User: What is the target?

Model: It is an HTH LytTR-type domain-containing protein from Paenibacillus, possibly just one domain of it.

User: The target sequence is: MNIQLVHNRLIIAKRDQIVYLDLSEIIFIERIGQKTLIHTDTQEIYVYVSLKDLMGILPDMFVRSHKSFIVNVFNLKELNFFNRNTYEAYYKNRKTALVSKRVIRQSITLNQVGTQ

The starting design, an 85-residue minibinder, is: GAVALQILGISRYLKRRNPELNEELNAAFQGLKDPTPEEEEELSKAAEKVLRAIMNGEDVTEPVKKLIAAGRRIKRAAEERRRRQ

Co-folded model of the target and the binder:
């Protein structure tokens, strides 16, 4: 396993470096092909770990918001319409992540804020 | 919107650690519909305080109770507005 969580930091062991990343810096994570891209406001860190495996190590404030995204709800400020099944979360530096309406509707813990 | 995902994350945190408080949280937000933008901001700020406590490893009981109280109050206000329309 080349990724582990220690004291709110992801430790990412790559071939020729070790990356230390505070969870608070992560805004969302997206899947692109066989690569997973961890986003901060200013960085993109590629890893070769599935979103499913990441959900197994990330704390509860990270939500699998879409088949291709994990969102850190601490940094989440607004959702906008994307299409009839999907919202779009906006972040700094033109970064966006997707949130499916199904995830919001199927949450038994929220029972569904708002008209959307 | 965004508050819904914040509440989901908080509820996942509480489910194993304080199930009774989690039940209160879920009940407070169950059926909340059409909060005003000001109400939504108030809920988001209260949720952020809980999330910050989680991130810092601090006791979450007081901020969760405040979030619950805000949810109950705003839900009552939203229901009252719908009955007058």
């Amino acid at each position: 396993m080349n990724i582990q969580l220690v004291h709110n930091r992801l430790i990412i062991a790559k071939r020729d470096q070790i990356v230390y990343l505070d969870l608070s810096e992560i805004i969302f994570i997206e899947r692109i092909g066989q690569k997973t891209l961890i986003h901060t406001d200013t960085q993109e860190i590629y890893v070769y770990v599935s979103l499913k495996d990441l959900m197994g190590i990330l704390p509860d404030m990270f939500v699998r918001s879409h088949k291709s995204f994990i969102v850190n709800v601490f940094n989440l400020k607004e959702l906008n319409f994307f299409n009839r099944n999907t919202y779009e979360a906006y972040y700094k530096n033109r970064k966006t992540a997707l949130v499916s309406k199904r995830v919001i509707r199927q949450s038994i813990t929220l029972n569904q804020v708002g008209t959307q | 919107g965004a508050v819904a995902l914040q509440i989901l994350g908080i509820s996942r945190y509480l489910k194993r650690r304080n199930p009774e408080l989690n039940e209160e949280l879920n009940a407070a937000f169950q059926g909340l519909k059409d909060p005003t933008p000001e109400e939504e901001e108030e809920l988001s700020k209260a949720a952020e305080k809980v999330l910050r406590a989680i991130m810092n490893g601090e006791d979450v009981t007081e901020p969760v109770k405040k979030l619950i109280a805000a949810g109950r109050r705003i839900k009552r206000a939203a229901e009252e507005r719908r009955r007058r329309q």

Where does it sit?

Model: Its first and third helices cover a hydrophobic patch including target Met61, Val63, Val73, Phe74, Leu76 and Ile104, bordered by the charged Asp60 and Lys77. All structures and outcomes here are model predictions, untested by experiment.

User: With the starting design as the running best, is Gly9Ala+Arg12Lys predicted to let the binder engage the target more strongly?

Model: No, about as strongly, so neither substitution is kept. In the binder's first helix, Gly9 grazes target Asp60 and Arg12 rests against it. The variant cannot be placed confidently, leaving its contacts unknown.

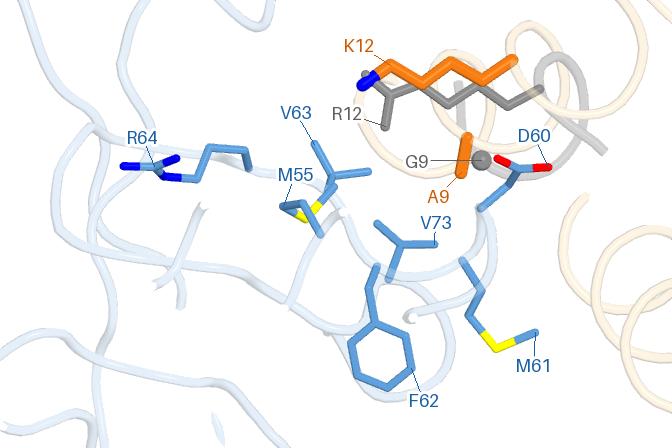
Gly9Ala and Arg12Lys near target Asp60 and Val63, with old side chains gray, new ones orange and target residues blue. Here and below, any dashes link polar atoms that lie close in one sampled model; the text counts only contacts that most of the models share.

User: Is Leu8Lys+Phe29Trp predicted to be the better binder?

Model: No, predicted worse. Binder Leu8 nestles against target Val63, Ser107 and Leu110, while Phe29, in the second helix, only brushes target Leu110. No reliable pose emerges, but a charge in that largely nonpolar spot is plausibly costly.

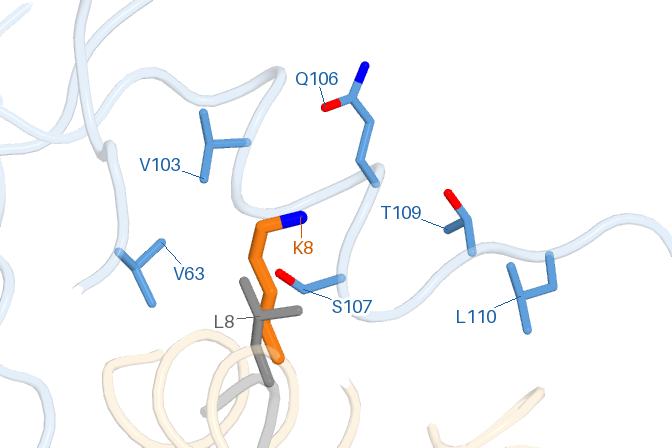
Leu8Lys beside target Val63, Ser107 and Leu110.

User: Is Ala2Pro+Gly9Lys+Gly31Leu+Leu51Met expected to keep, gain or lose binding?

Model: Likely to lose binding. Binder Ala2 touches target Leu76, and Leu51, in the third helix, lies on target Val73 and Phe74; the binder's two glycines contribute little contact. With four substitutions and an uncertain pose, the cause stays open.

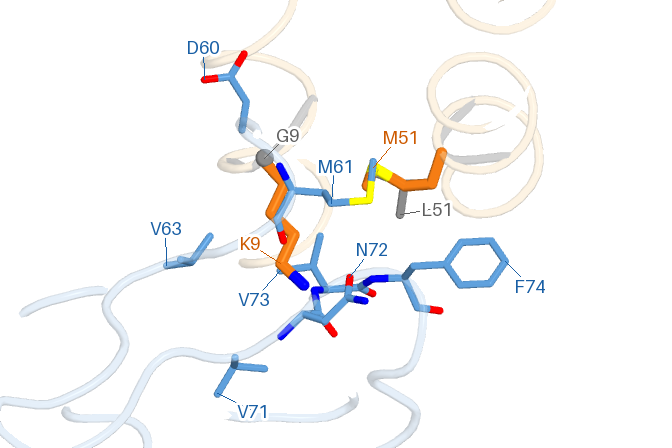
Gly9Lys and Leu51Met, laid onto the earlier design's pose, near target Asp60, Val73 and Phe74.

User: Does Gln6Asp+Leu8Ile+Gly31Ala+Leu51Gln improve predicted binding, or is it a liability?

Model: It's a predicted liability, with no dependable pose. Binder Gln6 only skims target Val73 and Leu76, but both replaced leucines make hydrophobic contacts. Reshaping one and making the other polar may spoil that fit.

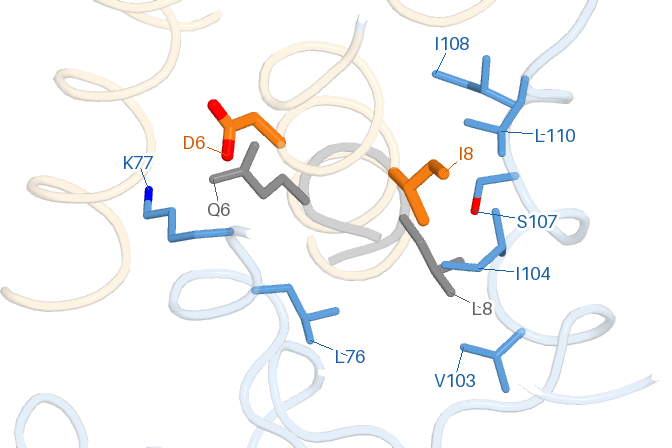
Leu8Ile and Gln6Asp near target Leu76, Ser107 and Leu110.

User: Is Leu5Ala+Leu8Lys+Glu48Lys+Leu51Thr expected to increase affinity?

Model: No; a decrease is expected. Binder Leu5 fits against target Leu76, Val99 and Ile104, and Glu48 forms a salt bridge with target Lys77. The new pose is unclear, but removing three interface leucines and reversing a charge offers several possible causes.

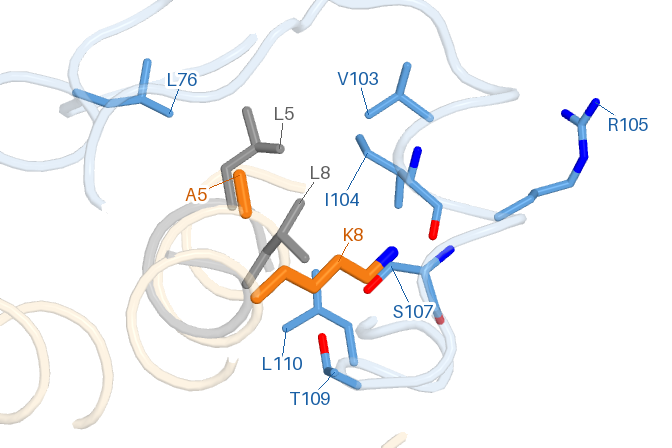
Leu5Ala and Leu8Lys, laid onto the earlier design's pose, near target Leu76, Ile104 and Ser107.

User: Does Leu5Lys+Leu51Gly+Arg52Lys+Met55Tyr make a better or a worse binder?

Model: A worse binder, by prediction. Binder Met55 sits among target Ser24, Met61 and Phe74, its backbone hydrogen-bonding to target Asn8. The variant has no trustworthy placement; replacing this methionine and two leucines probably matters more than changing binder Arg52, which hardly reaches the target.

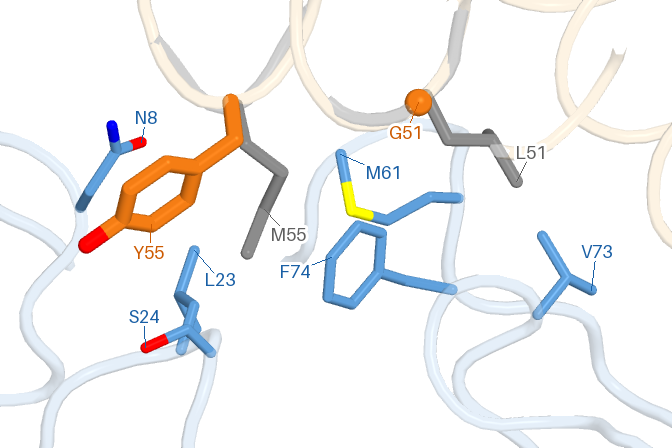
Met55Tyr and Leu51Gly, laid onto the earlier design's pose, near target Met61, Val73 and Phe74.

User: Will Ala2Val+Arg16Lys+Asn26Ala+Glu48His let the binder engage the target more strongly?

Model: Yes, far more strongly in the prediction, and this becomes the running best. Binder Val2 reaches beyond target Leu76 to Lys77 and Glu78. Binder His48 trades the salt bridge with target Lys77 for contact with Phe74 and a hydrogen bond to its backbone. Binder Ala26 meets target Ile108, and Lys16 preserves the salt bridge to target Asp60, though Leu8 loses target Val63. The added packing may explain the gain, but no single substitution can take the credit.

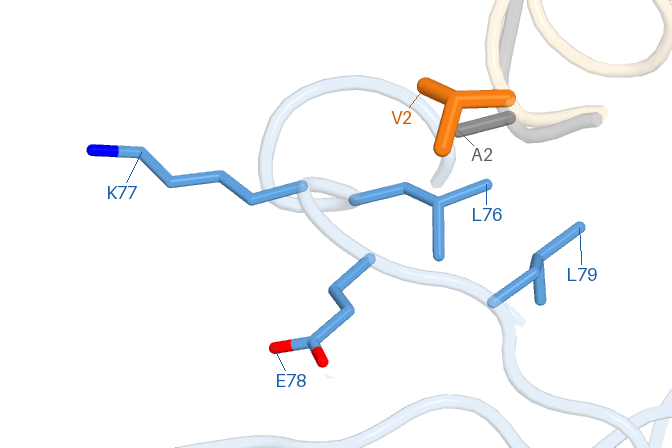
Ala2Val beside target Leu76, Lys77 and Glu78.

User: Is Gly9Ala+Arg52Glu predicted to be the better binder?

Model: Yes, predicted better, so both substitutions join the running best. Where binder Gly9 merely grazes target Asp60 and Val63, Ala9 settles against Val73, as does binder Gln6. Binder position 52 touches target Phe74 before and after. Alanine may fill a small gap and steady the helix, although Gly9Ala brings no gain alongside Arg12Lys in the first round.

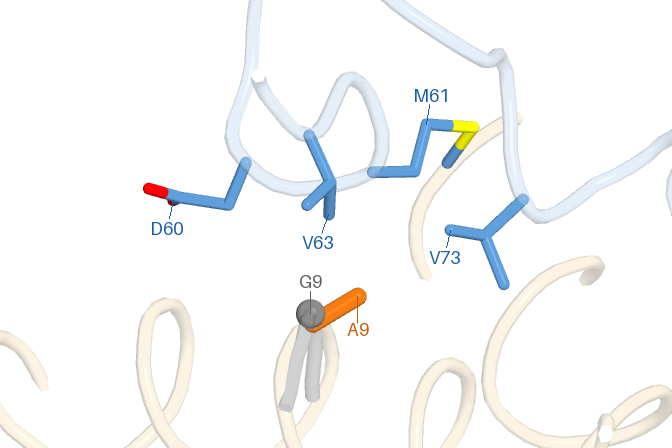
Gly9Ala near target Asp60, Val63 and Val73.

User: Is Lys49Ala+Met55His expected to keep, gain or lose binding?

Model: Likely to lose binding. Binder position 49 has no stable contact either way. Binder Met55 touches target Leu23, Ser24, Met61 and Phe74 and bonds to Asn8, whereas histidine retains only Phe74. Binder Ala4 picks up target Ile104, but the flexible, nonpolar methionine seems to be missed.

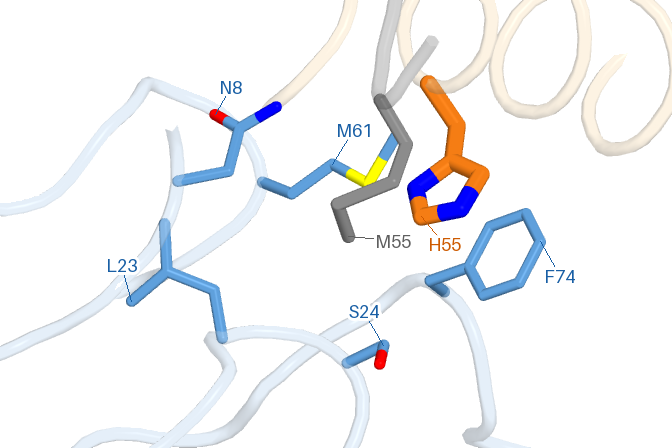
Met55His among target Leu23, Ser24, Met61 and Phe74.

User: Does Val2Tyr+Gly31Asn improve predicted binding, or is it a liability?

Model: It's a predicted liability. Binder Tyr2 keeps valine's contacts with target Leu76 and Glu78 and adds Lys77 and Leu79, while loop position 31 stays uninvolved. The contacts don't explain the loss; touching more need not mean fitting better.

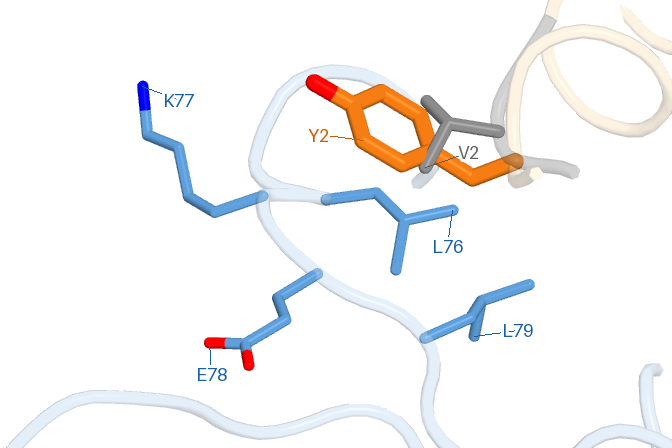
Val2Tyr beside target Leu76, Lys77, Glu78 and Leu79.

User: Is Ala9Trp+Gln30Thr expected to increase affinity?

Model: No; a large decrease is expected. Binder Ala9 sits against target Val73, while Gln30, in a loop, has no lasting contact. The variant's pose is unreliable, but tryptophan probably overfills the space that alanine occupies.

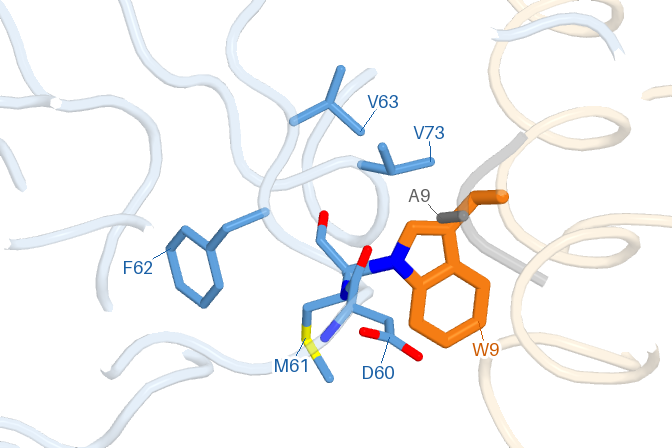
Ala9Trp near target Met61, Val63 and Val73.

User: Does Ile7Thr+His48Leu make a better or a worse binder?

Model: A far worse binder, by prediction. Unlike Ile7, binder Thr7 hydrogen-bonds to target Ser107 and touches Ile108 and Thr109, and other contacts form nearby. Binder Leu48 touches target Phe74, as histidine does. However, binder Arg12 loses its hydrogen bonds to the backbone of target Asp60 and Phe62, which may outweigh the additions.

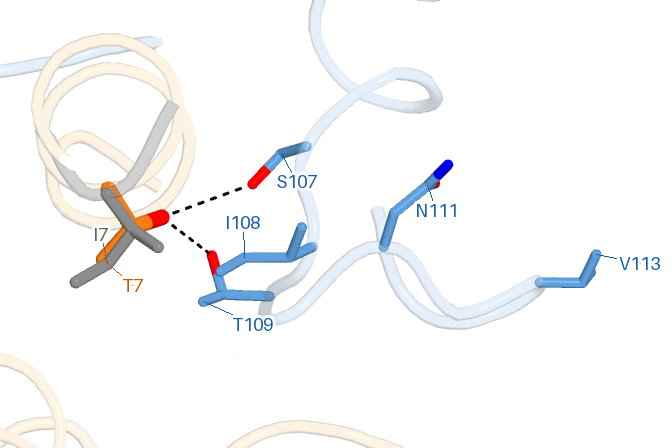
Ile7Thr beside target Ser107, Ile108 and Thr109.

User: Will Val2Pro+Lys16Arg+His48Lys+Met55Val let the binder engage the target more strongly?

Model: No, far less strongly in the prediction, and its placement is uncertain. Binder Lys16 no longer has a steady partner in the running best, but Val2, His48 and Met55 all do. A short, branched valine may fail to span the methionine's pocket, though the other substitutions could contribute.

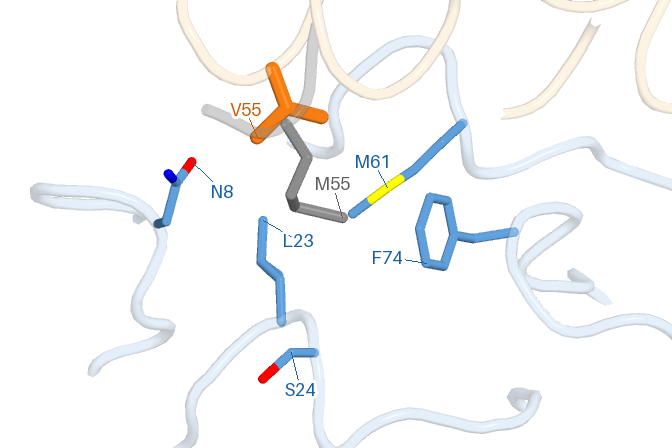
Met55Val among target Leu23, Ser24, Met61 and Phe74.

User: Is Ala4Phe+Gln6Thr+Arg17Leu+Ile54Val predicted to be the better binder?

Model: No, predicted far worse. Binder Ala4 hydrogen-bonds through its backbone to target Ser107, and binder Gln6, Arg17 and Ile54 meet target Val73, Asp60 and Met61, respectively. Without a credible new pose, crowding by phenylalanine and loss of the arginine's salt bridge are only candidate explanations.

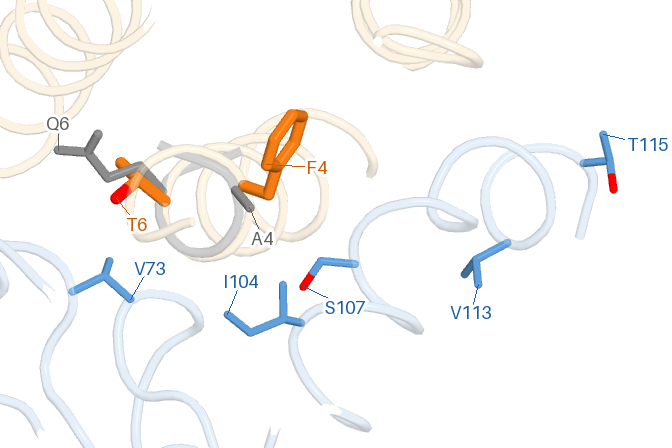
Ala4Phe and Gln6Thr near target Val73, Ile104 and Ser107.

User: Is Leu5Tyr+Leu51Ile expected to keep, gain or lose binding?

Model: Likely to lose binding, by a wide margin. Binder Leu5 is surrounded by target Val73, Leu76, Val99 and Ile104, and Leu51 lies on target Val73 and Phe74. The new pose is unresolved, but both replacements are largely hydrophobic, suggesting that shape matters too.

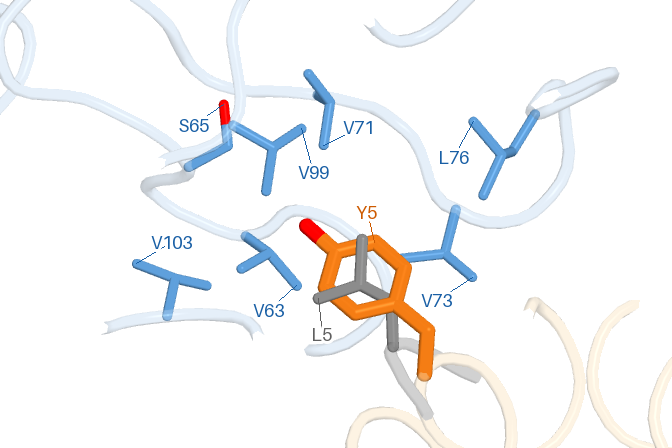
Leu5Tyr among target Val73, Leu76 and Val99.

User: Does Ser11Ala+Arg12Lys+Gln30Ala+Ser44Arg improve predicted binding, or is it a liability?

Model: It's a predicted liability. Binder Lys12 still touches target Asp60 but lacks arginine's salt bridge and backbone hydrogen bonds, and binder Met55 loses its bond to target Asn8. Binder Ala11 stays uninvolved, while Ala30 reaches target Gln112 and Arg44 skims target Lys77, apparently too little to compensate.

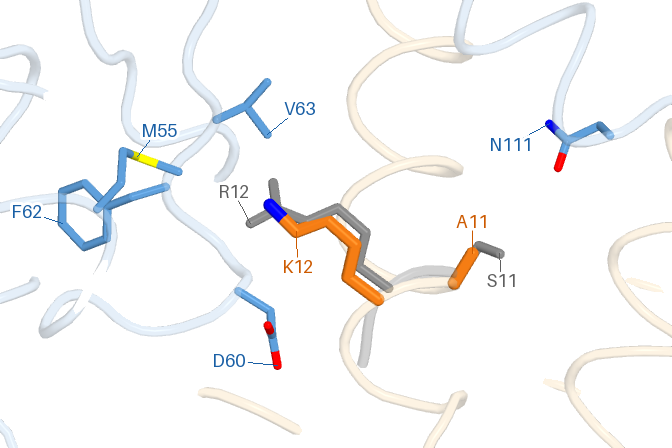
Arg12Lys and Ser11Ala near target Asp60, Phe62 and Asn111.

User: Is Arg12Lys+His48Glu expected to increase affinity?

Model: No; a large decrease is expected. Binder Lys12 again keeps only simple contact with target Asp60, Glu48 loses histidine's hold on target Phe74, and the pose shifts. Arginine's forked tip can donate several hydrogen bonds at once. The starting design lacks those bonds, which may be why the first round tolerates lysine.

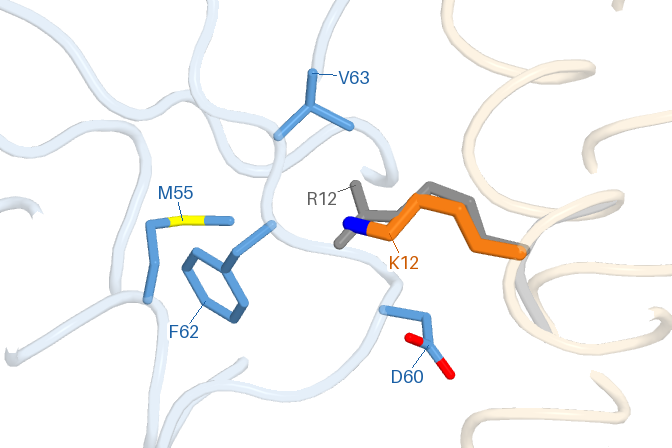
Arg12Lys beside target Asp60 and Phe62.

User: Which design is best overall?

Model: The one from round eight, carrying Ala2Val+Gly9Ala+Arg16Lys+Asn26Ala+Glu48His+Arg52Glu. It is predicted to bind far better than the start, with a confidently modelled interface.

Its sequence is: GVVALQILAISRYLKKRNPELNEELAAAFQGLKDPTPEEEEELSKAAHKVLEAIMNGEDVTEPVKKLIAAGRRIKRAAEERRRRQ

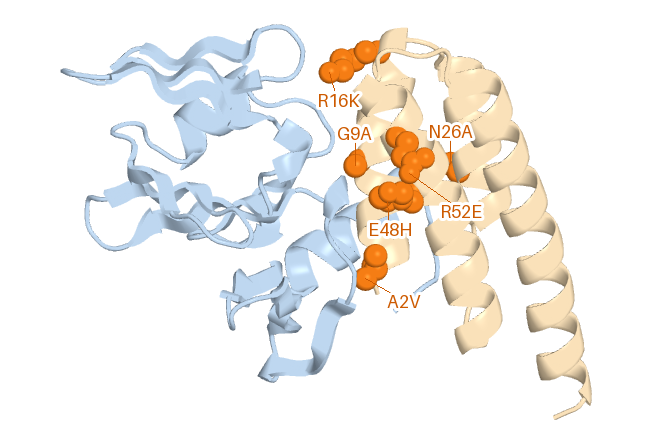
The final complex, with the target pale blue, the binder pale orange and side chains that differ from the start as orange spheres.

User: What does this target want from a binder?

Model: The predictions favor a closely fitted hydrophobic core. On the binder's first helix, that means leucines at 5 and 8 against the target surface around Val63, Leu76 and Ile104, a compact valine at 2 and a small alanine at 9 facing target Val73. On its third helix, they favor Leu51, Ile54 and a flexible Met55 over target Met61, Val73 and Phe74, with His48 also against Phe74. At the rim, they favor binder Arg12 and Arg17 pairing with target Asp60, with Arg12 also bonding to the target backbone.

They disfavor variants that charge, shrink or reshape the core leucines, replace binder Met55, put bulky rings at binder positions 2, 4 or 9, or give up Arg12's hydrogen bonds. Because every round combines substitutions, each single-position preference remains an inference.